Engineer: The target is a response regulator receiver from Verrucomicrobiota: MNTILLVEDDPACAAMLRTALNTFGHQVVLAPDGKQALRLFDPQSMNVAVVDLMMPEMDGMELIMRLQEREPGVRVIAMTGGGRGKPEAYLRMAERLGAVKSLAKPFPLEALRQAVGECLDA

The starting binder is this nanobody: QVQLVESGGGLVQPGGSLRLSCAASRSLSDALLTGWYRQAPGKERESVASHYVIGEIVYADSVKGRFTISRDNAKNTVYLQMNSLKPEDTAVYYCTTFYSSDRRFSWGQGTQVTVSS

Co-folded model of the target and the binder:
Amino acid sequence: MNTILLVEDDPACAAMLRTALNTFGHQVVLAPDGKQALRLFDPQSMNVAVVDLMMPEMDGMELIMRLQEREPGVRVIAMTGGGRGKPEAYLRMAERLGAVKSLAKPFPLEALRQAVGECLDA
Amino acid sequence: QVQLVESGGGLVQPGGSLRLSCAASRSLSDALLTGWYRQAPGKERESVASHYVIGEIVYADSVKGRFTISRDNAKNTVYLQMNSLKPEDTAVYYCTTFYSSDRRFSWGQGTQVTVSS
């Protein structure tokens, strides 16, 4: 029922985040990019998506737009760090796109646990 | 809701150029994304060029170096300059916008581009 869609193109980061989320008691479906994420997304079993905004070509931003349009009830946690422009602009855009939480890399894994818990408790 | 009206499509020979225009009924400066998609017969609609509010511009790999997206915010118009056109560029081209107030893509009716000898 409470499966988390994790979207992260860096395999080491993806493995670490999947392990942490499993340890917190969640099942995880991992997608390496936005296209696979849209194919794997199942609104009946997935209420939370954790999306890396730092994927190439604004892929994370487009994914959030697509998820919100397809399933307005999905709760999106955006991850950001380094890269283009200022992180604040990326975070503001994700919030305007409907992300309910934002986590700036590097972040403590407890912050991820709390963000997911809040999305599921809503 | 926003109305989007595309124009500028037509029949052109390979190697030719076309400039598409899309007039919007709302201010484009408020759009989080303004862009162009295309759909060939029997294919899924695919992104061609996207202009994000933060200034980032993204092109499909198949059109990089040949197509250029631009905006005129005073005229609420987005353009797609298409150069070095190929038969595989044949499609209906759609203008799209995404506003935070709507949280959905809005689409125009589309304009046909046909590249054929």

Analyst: Every structure and outcome here reflects a model's prediction of the interface rather than a measurement.

Engineer: Numbering each chain sequentially, what do the binder changes Phe98→His, Arg104→Lys and Phe105→Tyr do in CDR3?

Analyst: Phe98 rests on the target's Met65 and Leu97, Arg104 on its Glu69, and Phe105 on its Met65, Arg66 and Glu69. The mutant scores far below the start, which remains the reference, our best design so far. The model cannot place it reliably, perhaps because more polar rings suit the patch around target Met65 poorly.

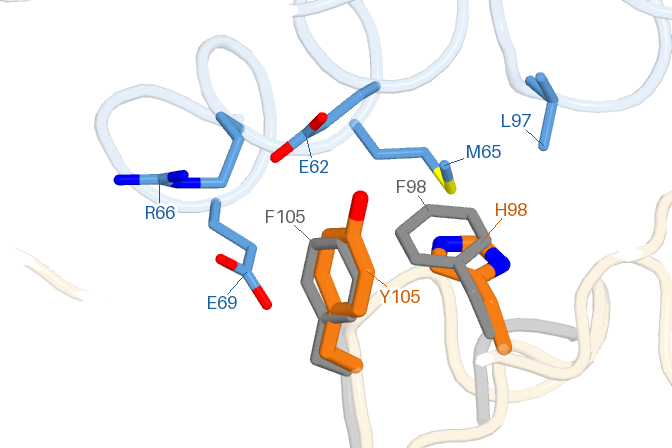
Phe105→Tyr and Phe98→His, with old side chains gray, new ones orange, and target residues including Met65, Glu69 and Leu97 blue. Dashes in these pictures mark polar contacts in a single prediction; the description keeps to bonds found in a majority of the models.

Engineer: What about Val58→Gln with Phe98→Leu?

Analyst: Val58, in CDR2, touches target Glu57 and Met58, while Phe98 covers target Met65 and Leu97. This is a large predicted loss. No dependable pose emerges, and either change could be responsible.

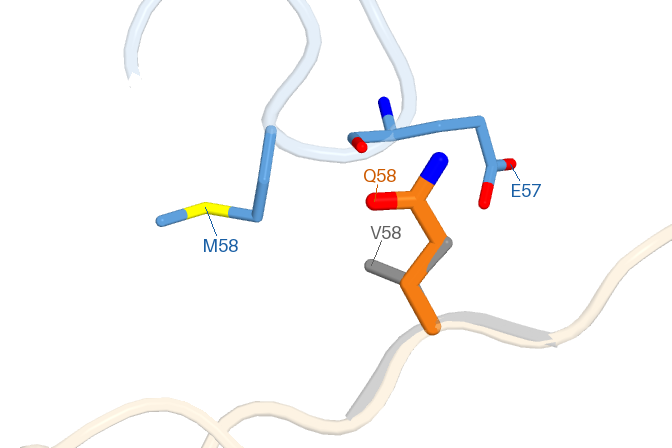
Val58→Gln, overlaid on the earlier pose, beside target Glu57 and Met58.

Engineer: And Phe98→His, Arg103→Tyr and Phe105→Ile?

Analyst: Both phenylalanines lie on target Met65, and Arg103 grazes target Gln68, Glu69, Arg96 and Gly98. By the model, the mutant is much less likely to bind. Its placement is uncertain, possibly for want of the two phenyl rings.

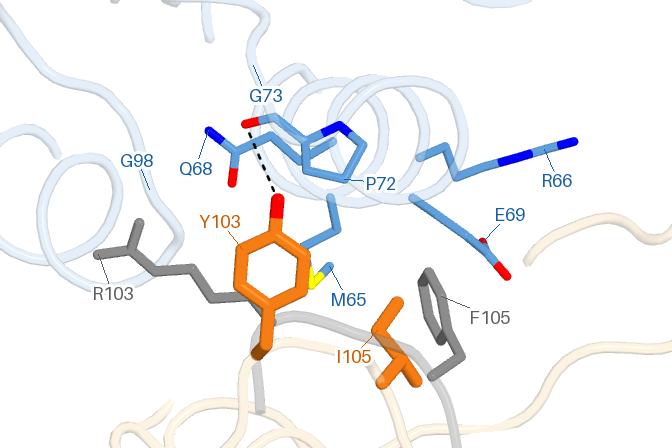
Phe105→Ile and Arg103→Tyr near target Met65, Arg66, Gln68 and Glu69.

Engineer: What does Ile54→Glu do alone?

Analyst: Ile54, in CDR2, sits against target Met58, Tyr90 and Met93. The modelled interface improves, making this the reference. Glu54 still touches target Met93 and forms a salt bridge with target Arg96, which probably explains the gain. The binder's Tyr52 also picks up target Met61 and Leu97, though its Tyr37 loses a hydrogen bond to target Arg66.

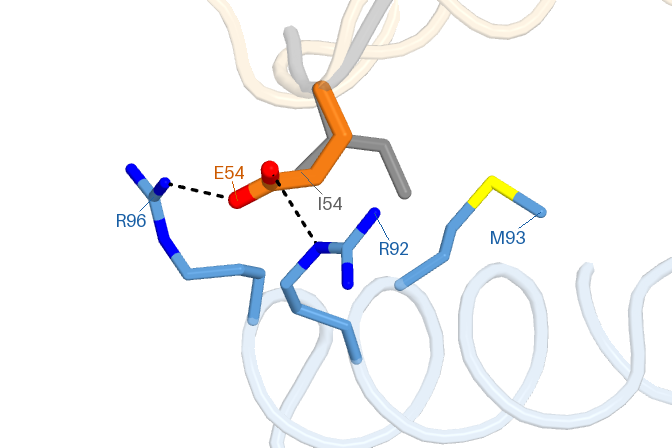
Ile54→Glu, with the old binder overlaid on the new pose, near target Arg92, Met93 and Arg96.

Engineer: How about Leu33→Ile in CDR1?

Analyst: Leu33 leans on target Met65. The mutant scores far below the reference and has no reliable pose. Size and hydrophobicity are essentially unchanged, so branching next to the backbone may be what fits badly.

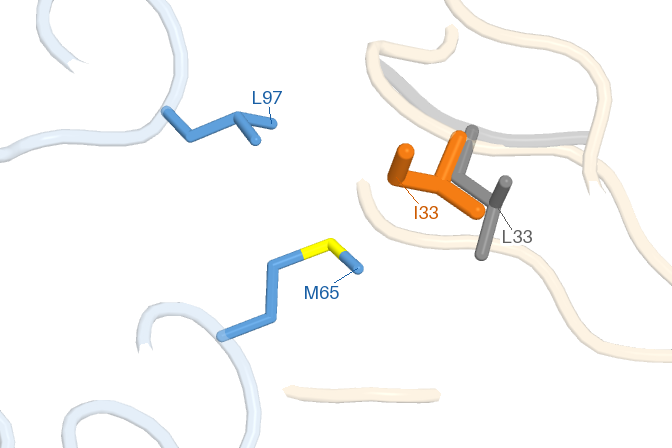
Leu33→Ile beside target Met65 and Leu97.

Engineer: What if Leu33→Phe comes with Phe98→Ile and Phe105→Leu?

Analyst: All three original residues meet target Met65. The modelled interface deteriorates sharply. The binder shifts, putting Phe33 on target Met58 and Met93, Ile98 on target Leu97, and Leu105 on target Met58. None retains Met65, suggesting that the original trio holds the binder in register.

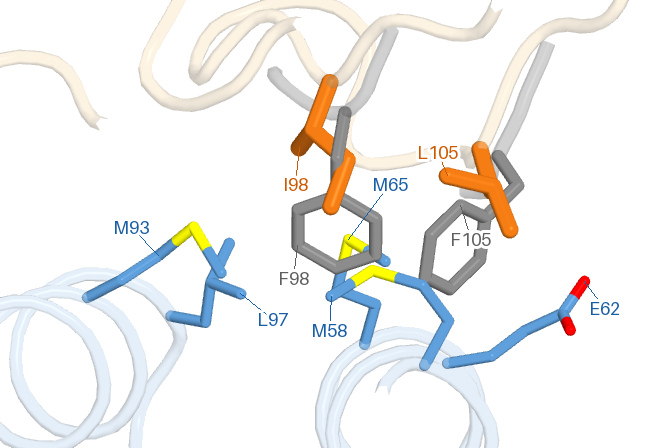
Phe105→Leu and Phe98→Ile, with the old binder overlaid on the new pose, near target Met58, Met65 and Leu97.

Engineer: And Leu32→Met with Arg103→Asp?

Analyst: Leu32, in CDR1, touches target Leu97. Arg103 now hydrogen-bonds to the target's Gln68 and Leu97 backbone. The predicted loss is large, with no trustworthy pose. A short, negative aspartate probably cannot replace arginine's bonds, though its effect is not isolated.

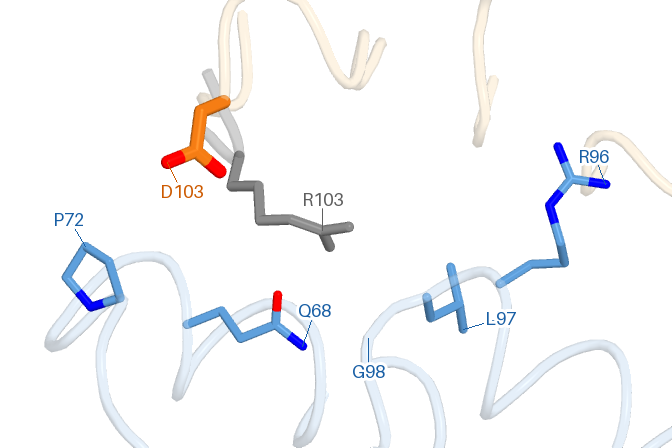
Arg103→Asp, overlaid on the earlier pose, near target Gln68, Pro72 and Leu97.

Engineer: How do Glu54→Thr, Glu56→Leu and Arg103→Lys fare?

Analyst: Glu54 pairs with target Arg96, Glu56 only brushes target Tyr90 and Met93, and Arg103 makes those hydrogen bonds. The mutant scores above the reference and replaces it. Thr54 touches target Met93, Leu56 lies on target Ala89 and Tyr90, and Lys103 meets target Gln68 and Pro72. Added hydrophobic packing may outweigh the lost salt bridge and hydrogen bonds, but no single change can take the credit.

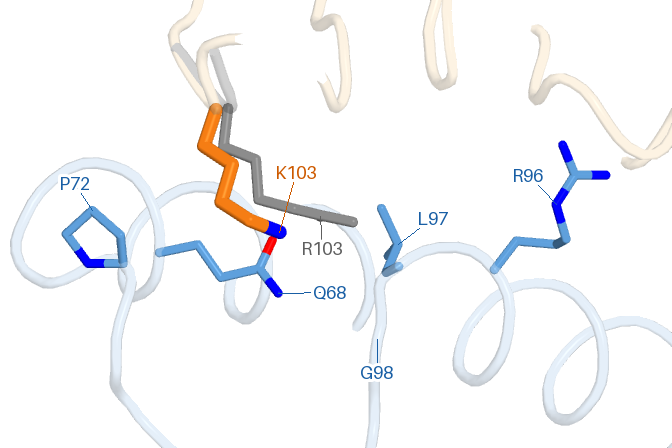
Arg103→Lys near target Gln68, Pro72 and Leu97.

Engineer: What about Thr54→Ile, restoring the starting residue?

Analyst: Thr54 contacts target Met93. The mutant scores about level, so threonine stays. Ile54 additionally reaches target Ala89 and Arg92 without evident benefit. What suits this position apparently depends on its neighbours.

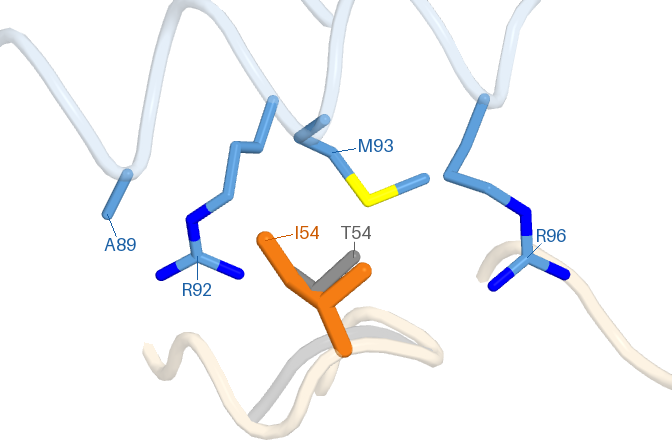
Thr54→Ile among target Ala89, Arg92, Met93 and Arg96.

Engineer: And Tyr52→Arg, Thr54→Ser and Phe105→Leu?

Analyst: Tyr52, in CDR2, hydrogen-bonds to target Asp59 and nestles among target Met61, Met65 and Met93. Thr54 touches target Met93, and Phe105 spans target Met65, Arg66 and Glu69. The model finds binding far less likely and settles on no pose. A charge among methionines could be costly, as could shrinking the other two side chains.

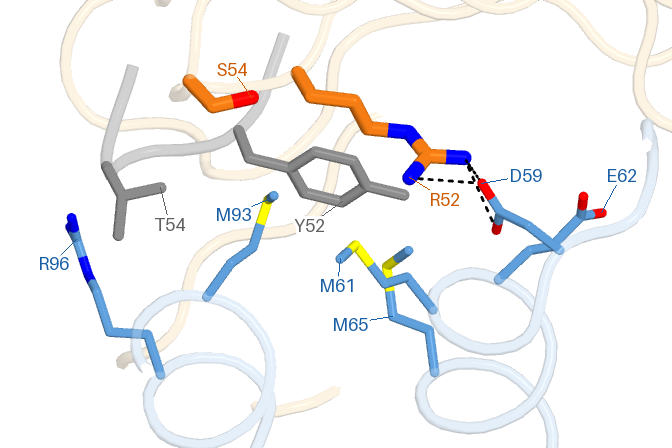
Tyr52→Arg and Thr54→Ser near target Asp59, Met61, Met65 and Met93.

Engineer: What happens with Leu32→Phe, Val58→Phe and Lys103→Tyr?

Analyst: Leu32 touches the target's Met93 and Leu97, Val58 its Asp59 and Tyr90, and Lys103 its Gln68 and Pro72. The result is a large predicted loss. Phe32 adds target Met65 and Arg96, Phe58 loses target Tyr90, and Tyr103 keeps the same partners. These contacts do not explain so steep a drop.

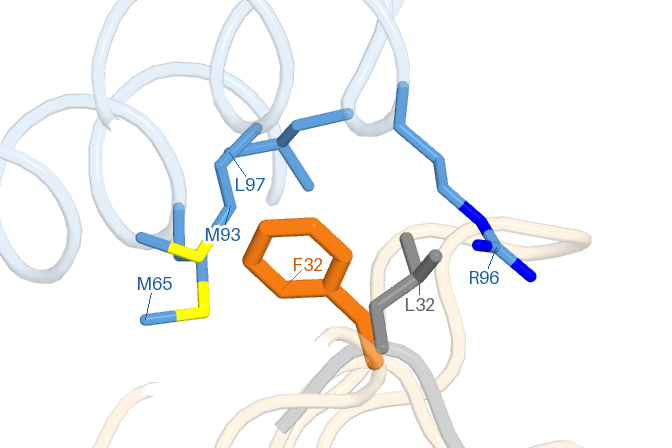
Leu32→Phe beside target Met65, Met93, Arg96 and Leu97.

Engineer: How about Leu33→Phe with Phe105→Leu?

Analyst: Both original residues touch target Met65, and Phe105 also covers target Arg66 and Glu69. The mutant scores below the reference. Phe33 keeps target Met65, but the binder's Leu105 and Tyr52 lose it. Leu105 retains target Arg66 and a backbone hydrogen bond to target Glu69. Thinner coverage of the methionine is a plausible cause.

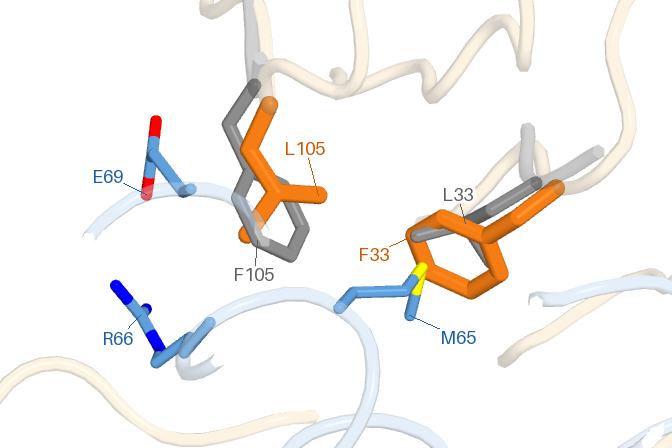
Phe105→Leu and Leu33→Phe near target Met65, Arg66 and Glu69.

Engineer: And Val58→Ile alone?

Analyst: Val58 lies against target Asp59 and Tyr90. The prediction hardly moves, and the reference stands. Isoleucine touches the same pair, so its extra carbon seems to add little.

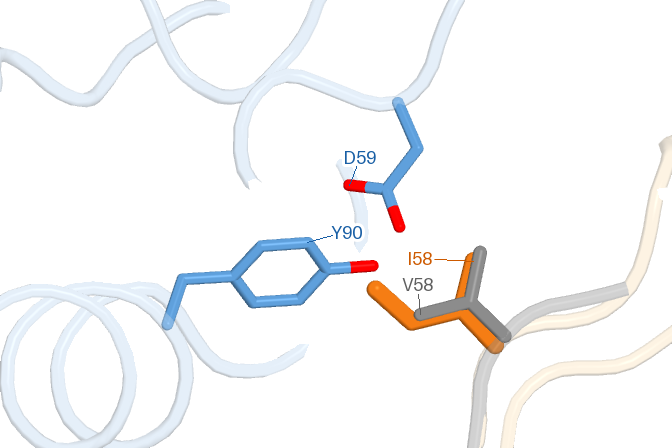
Val58→Ile beside target Asp59 and Tyr90.

Engineer: What do Leu33→Met and Val53→Ile do?

Analyst: Leu33 meets target Met65, and Val53, in CDR2, meets target Met93. This is a predicted gain, and both changes enter the reference. Met33 keeps target Met65, while Ile53 touches target Met93 and Arg96, although Tyr52 loses its hydrogen bond to target Asp59. Flexible, unbranched methionine and the larger isoleucine may each fit more snugly, but their contributions cannot be separated.

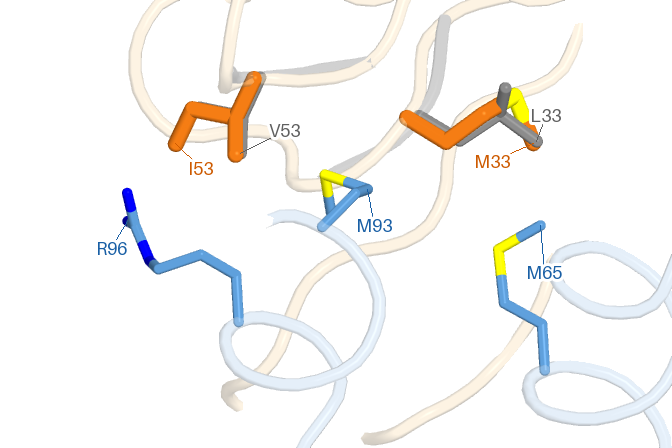
Val53→Ile and Leu33→Met near target Met65, Met93 and Arg96.

Engineer: What about Leu56→Asn, Phe98→Leu and Phe105→Tyr?

Analyst: Leu56 covers target Tyr90 and Met93, and both phenylalanines still touch target Met65. The modelled interface deteriorates severely, leaving no credible pose. Each change makes a hydrophobic side chain smaller or more polar, which together may undermine both patches.

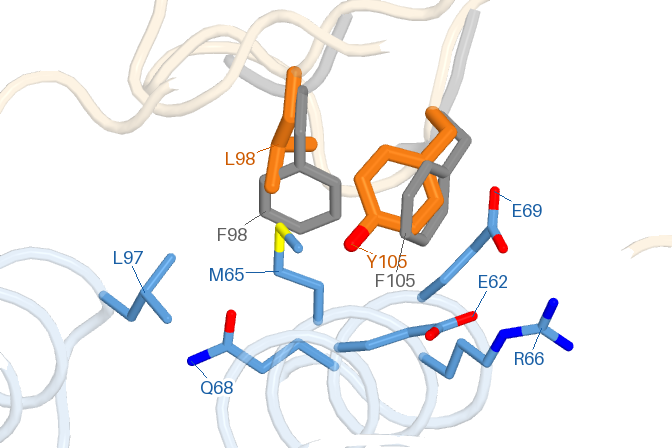
Phe105→Tyr and Phe98→Leu, overlaid on the earlier pose, near target Met65, Arg66, Glu69 and Leu97.

Engineer: How does Val58→Asn fare?

Analyst: Val58 now touches only target Tyr90. By the model, the mutant is about as likely to bind, so valine stays. Asn58 hydrogen-bonds to target Asp59 and Tyr90, perhaps just repaying the cost of shedding water.

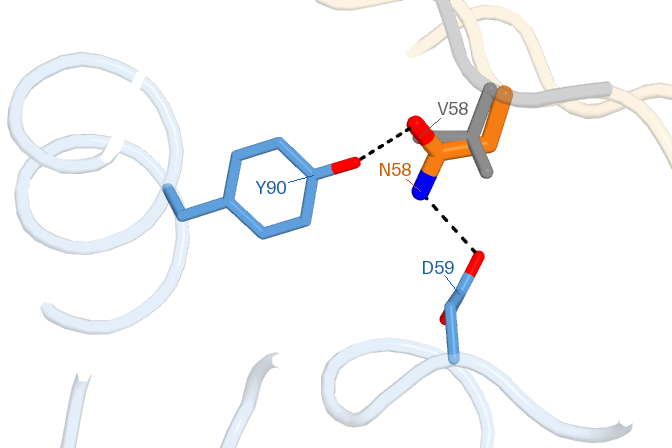
Val58→Asn beside target Asp59 and Tyr90.

Engineer: And Tyr52→Arg with Arg104→Gln?

Analyst: Tyr52 sits among target Met61, Met65 and Met93, while Arg104 scarcely reaches target Glu69. The mutant scores far below the reference and cannot be placed with confidence. Since position 104 is peripheral, replacing the ring with a charge is the likelier cause.

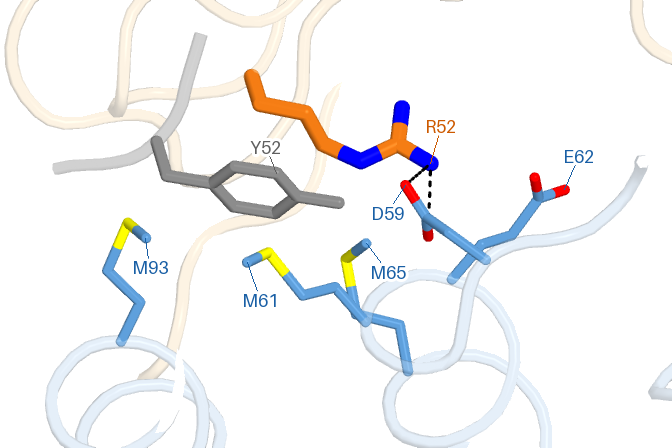
Tyr52→Arg near target Asp59, Met61, Met65 and Met93.

Engineer: What about Leu32→Met, Phe98→Tyr and Arg104→Lys?

Analyst: Leu32 contacts target Met93 and Leu97, Phe98 contacts target Met65, and Arg104 skims target Glu69. There is no clear predicted gain or loss, so the reference holds. Met32 adds target Arg96, and Lys104 stays marginal. Tyr98 touches target Met65 and Leu97 and hydrogen-bonds to target Gln68, so keeping a six-membered ring may be what matters. The tolerance of Met32 here also points toward Arg103→Asp as the cause of their earlier joint loss.

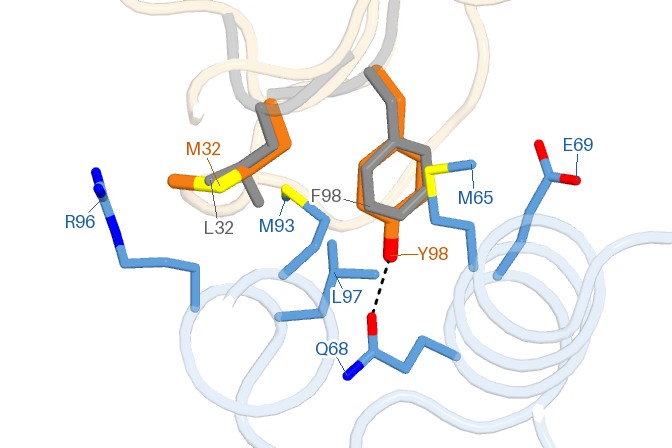
Leu32→Met and Phe98→Tyr near target Met65, Gln68, Met93, Arg96 and Leu97.

Engineer: Which design is best overall?

Analyst: The one carrying Leu33→Met, Val53→Ile, Ile54→Thr, Glu56→Leu and Arg103→Lys. It scores far above the start, with a confidently predicted interface: QVQLVESGGGLVQPGGSLRLSCAASRSLSDALMTGWYRQAPGKERESVASHYITGLIVYADSVKGRFTISRDNAKNTVYLQMNSLKPEDTAVYYCTTFYSSDKRFSWGQGTQVTVSS

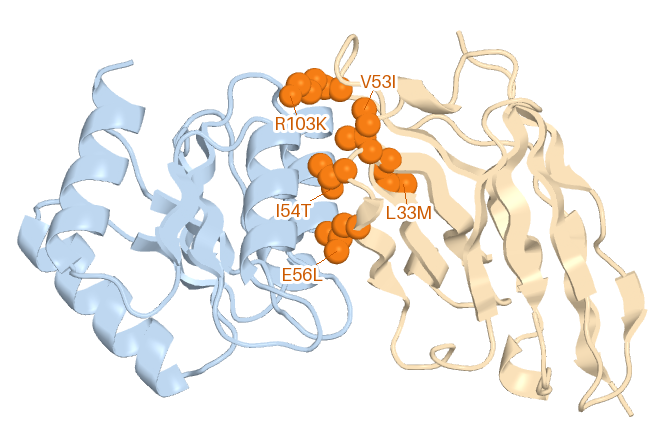
The whole final complex, with the target pale blue, the binder pale orange, and side chains that differ from the start as orange spheres.

Engineer: What does this target want from a binder?

Analyst: The predictions favor hydrophobic coverage of its methionine-rich helices. Around target Met65, that means aromatic residues at binder positions 52, 98 and 105, with methionine or leucine at 33. The binder's Leu32, Ile53, Thr54 and Leu56 cover the neighbouring patch of target Tyr90, Met93, Arg96 and Leu97. Its framework Tyr37, never varied, hydrogen-bonds to target Glu62, and a long, positive side chain at 103 reaches target Gln68.

Binder positions 54 and 58 are more forgiving: threonine or isoleucine serves at 54, and valine, isoleucine or asparagine at 58. The predictions disfavor isoleucine at 33. On the weaker evidence of combined changes, they also disfavor arginine at 52, aspartate at 103, histidine or aliphatic residues at 98, and tyrosine, leucine or isoleucine at 105.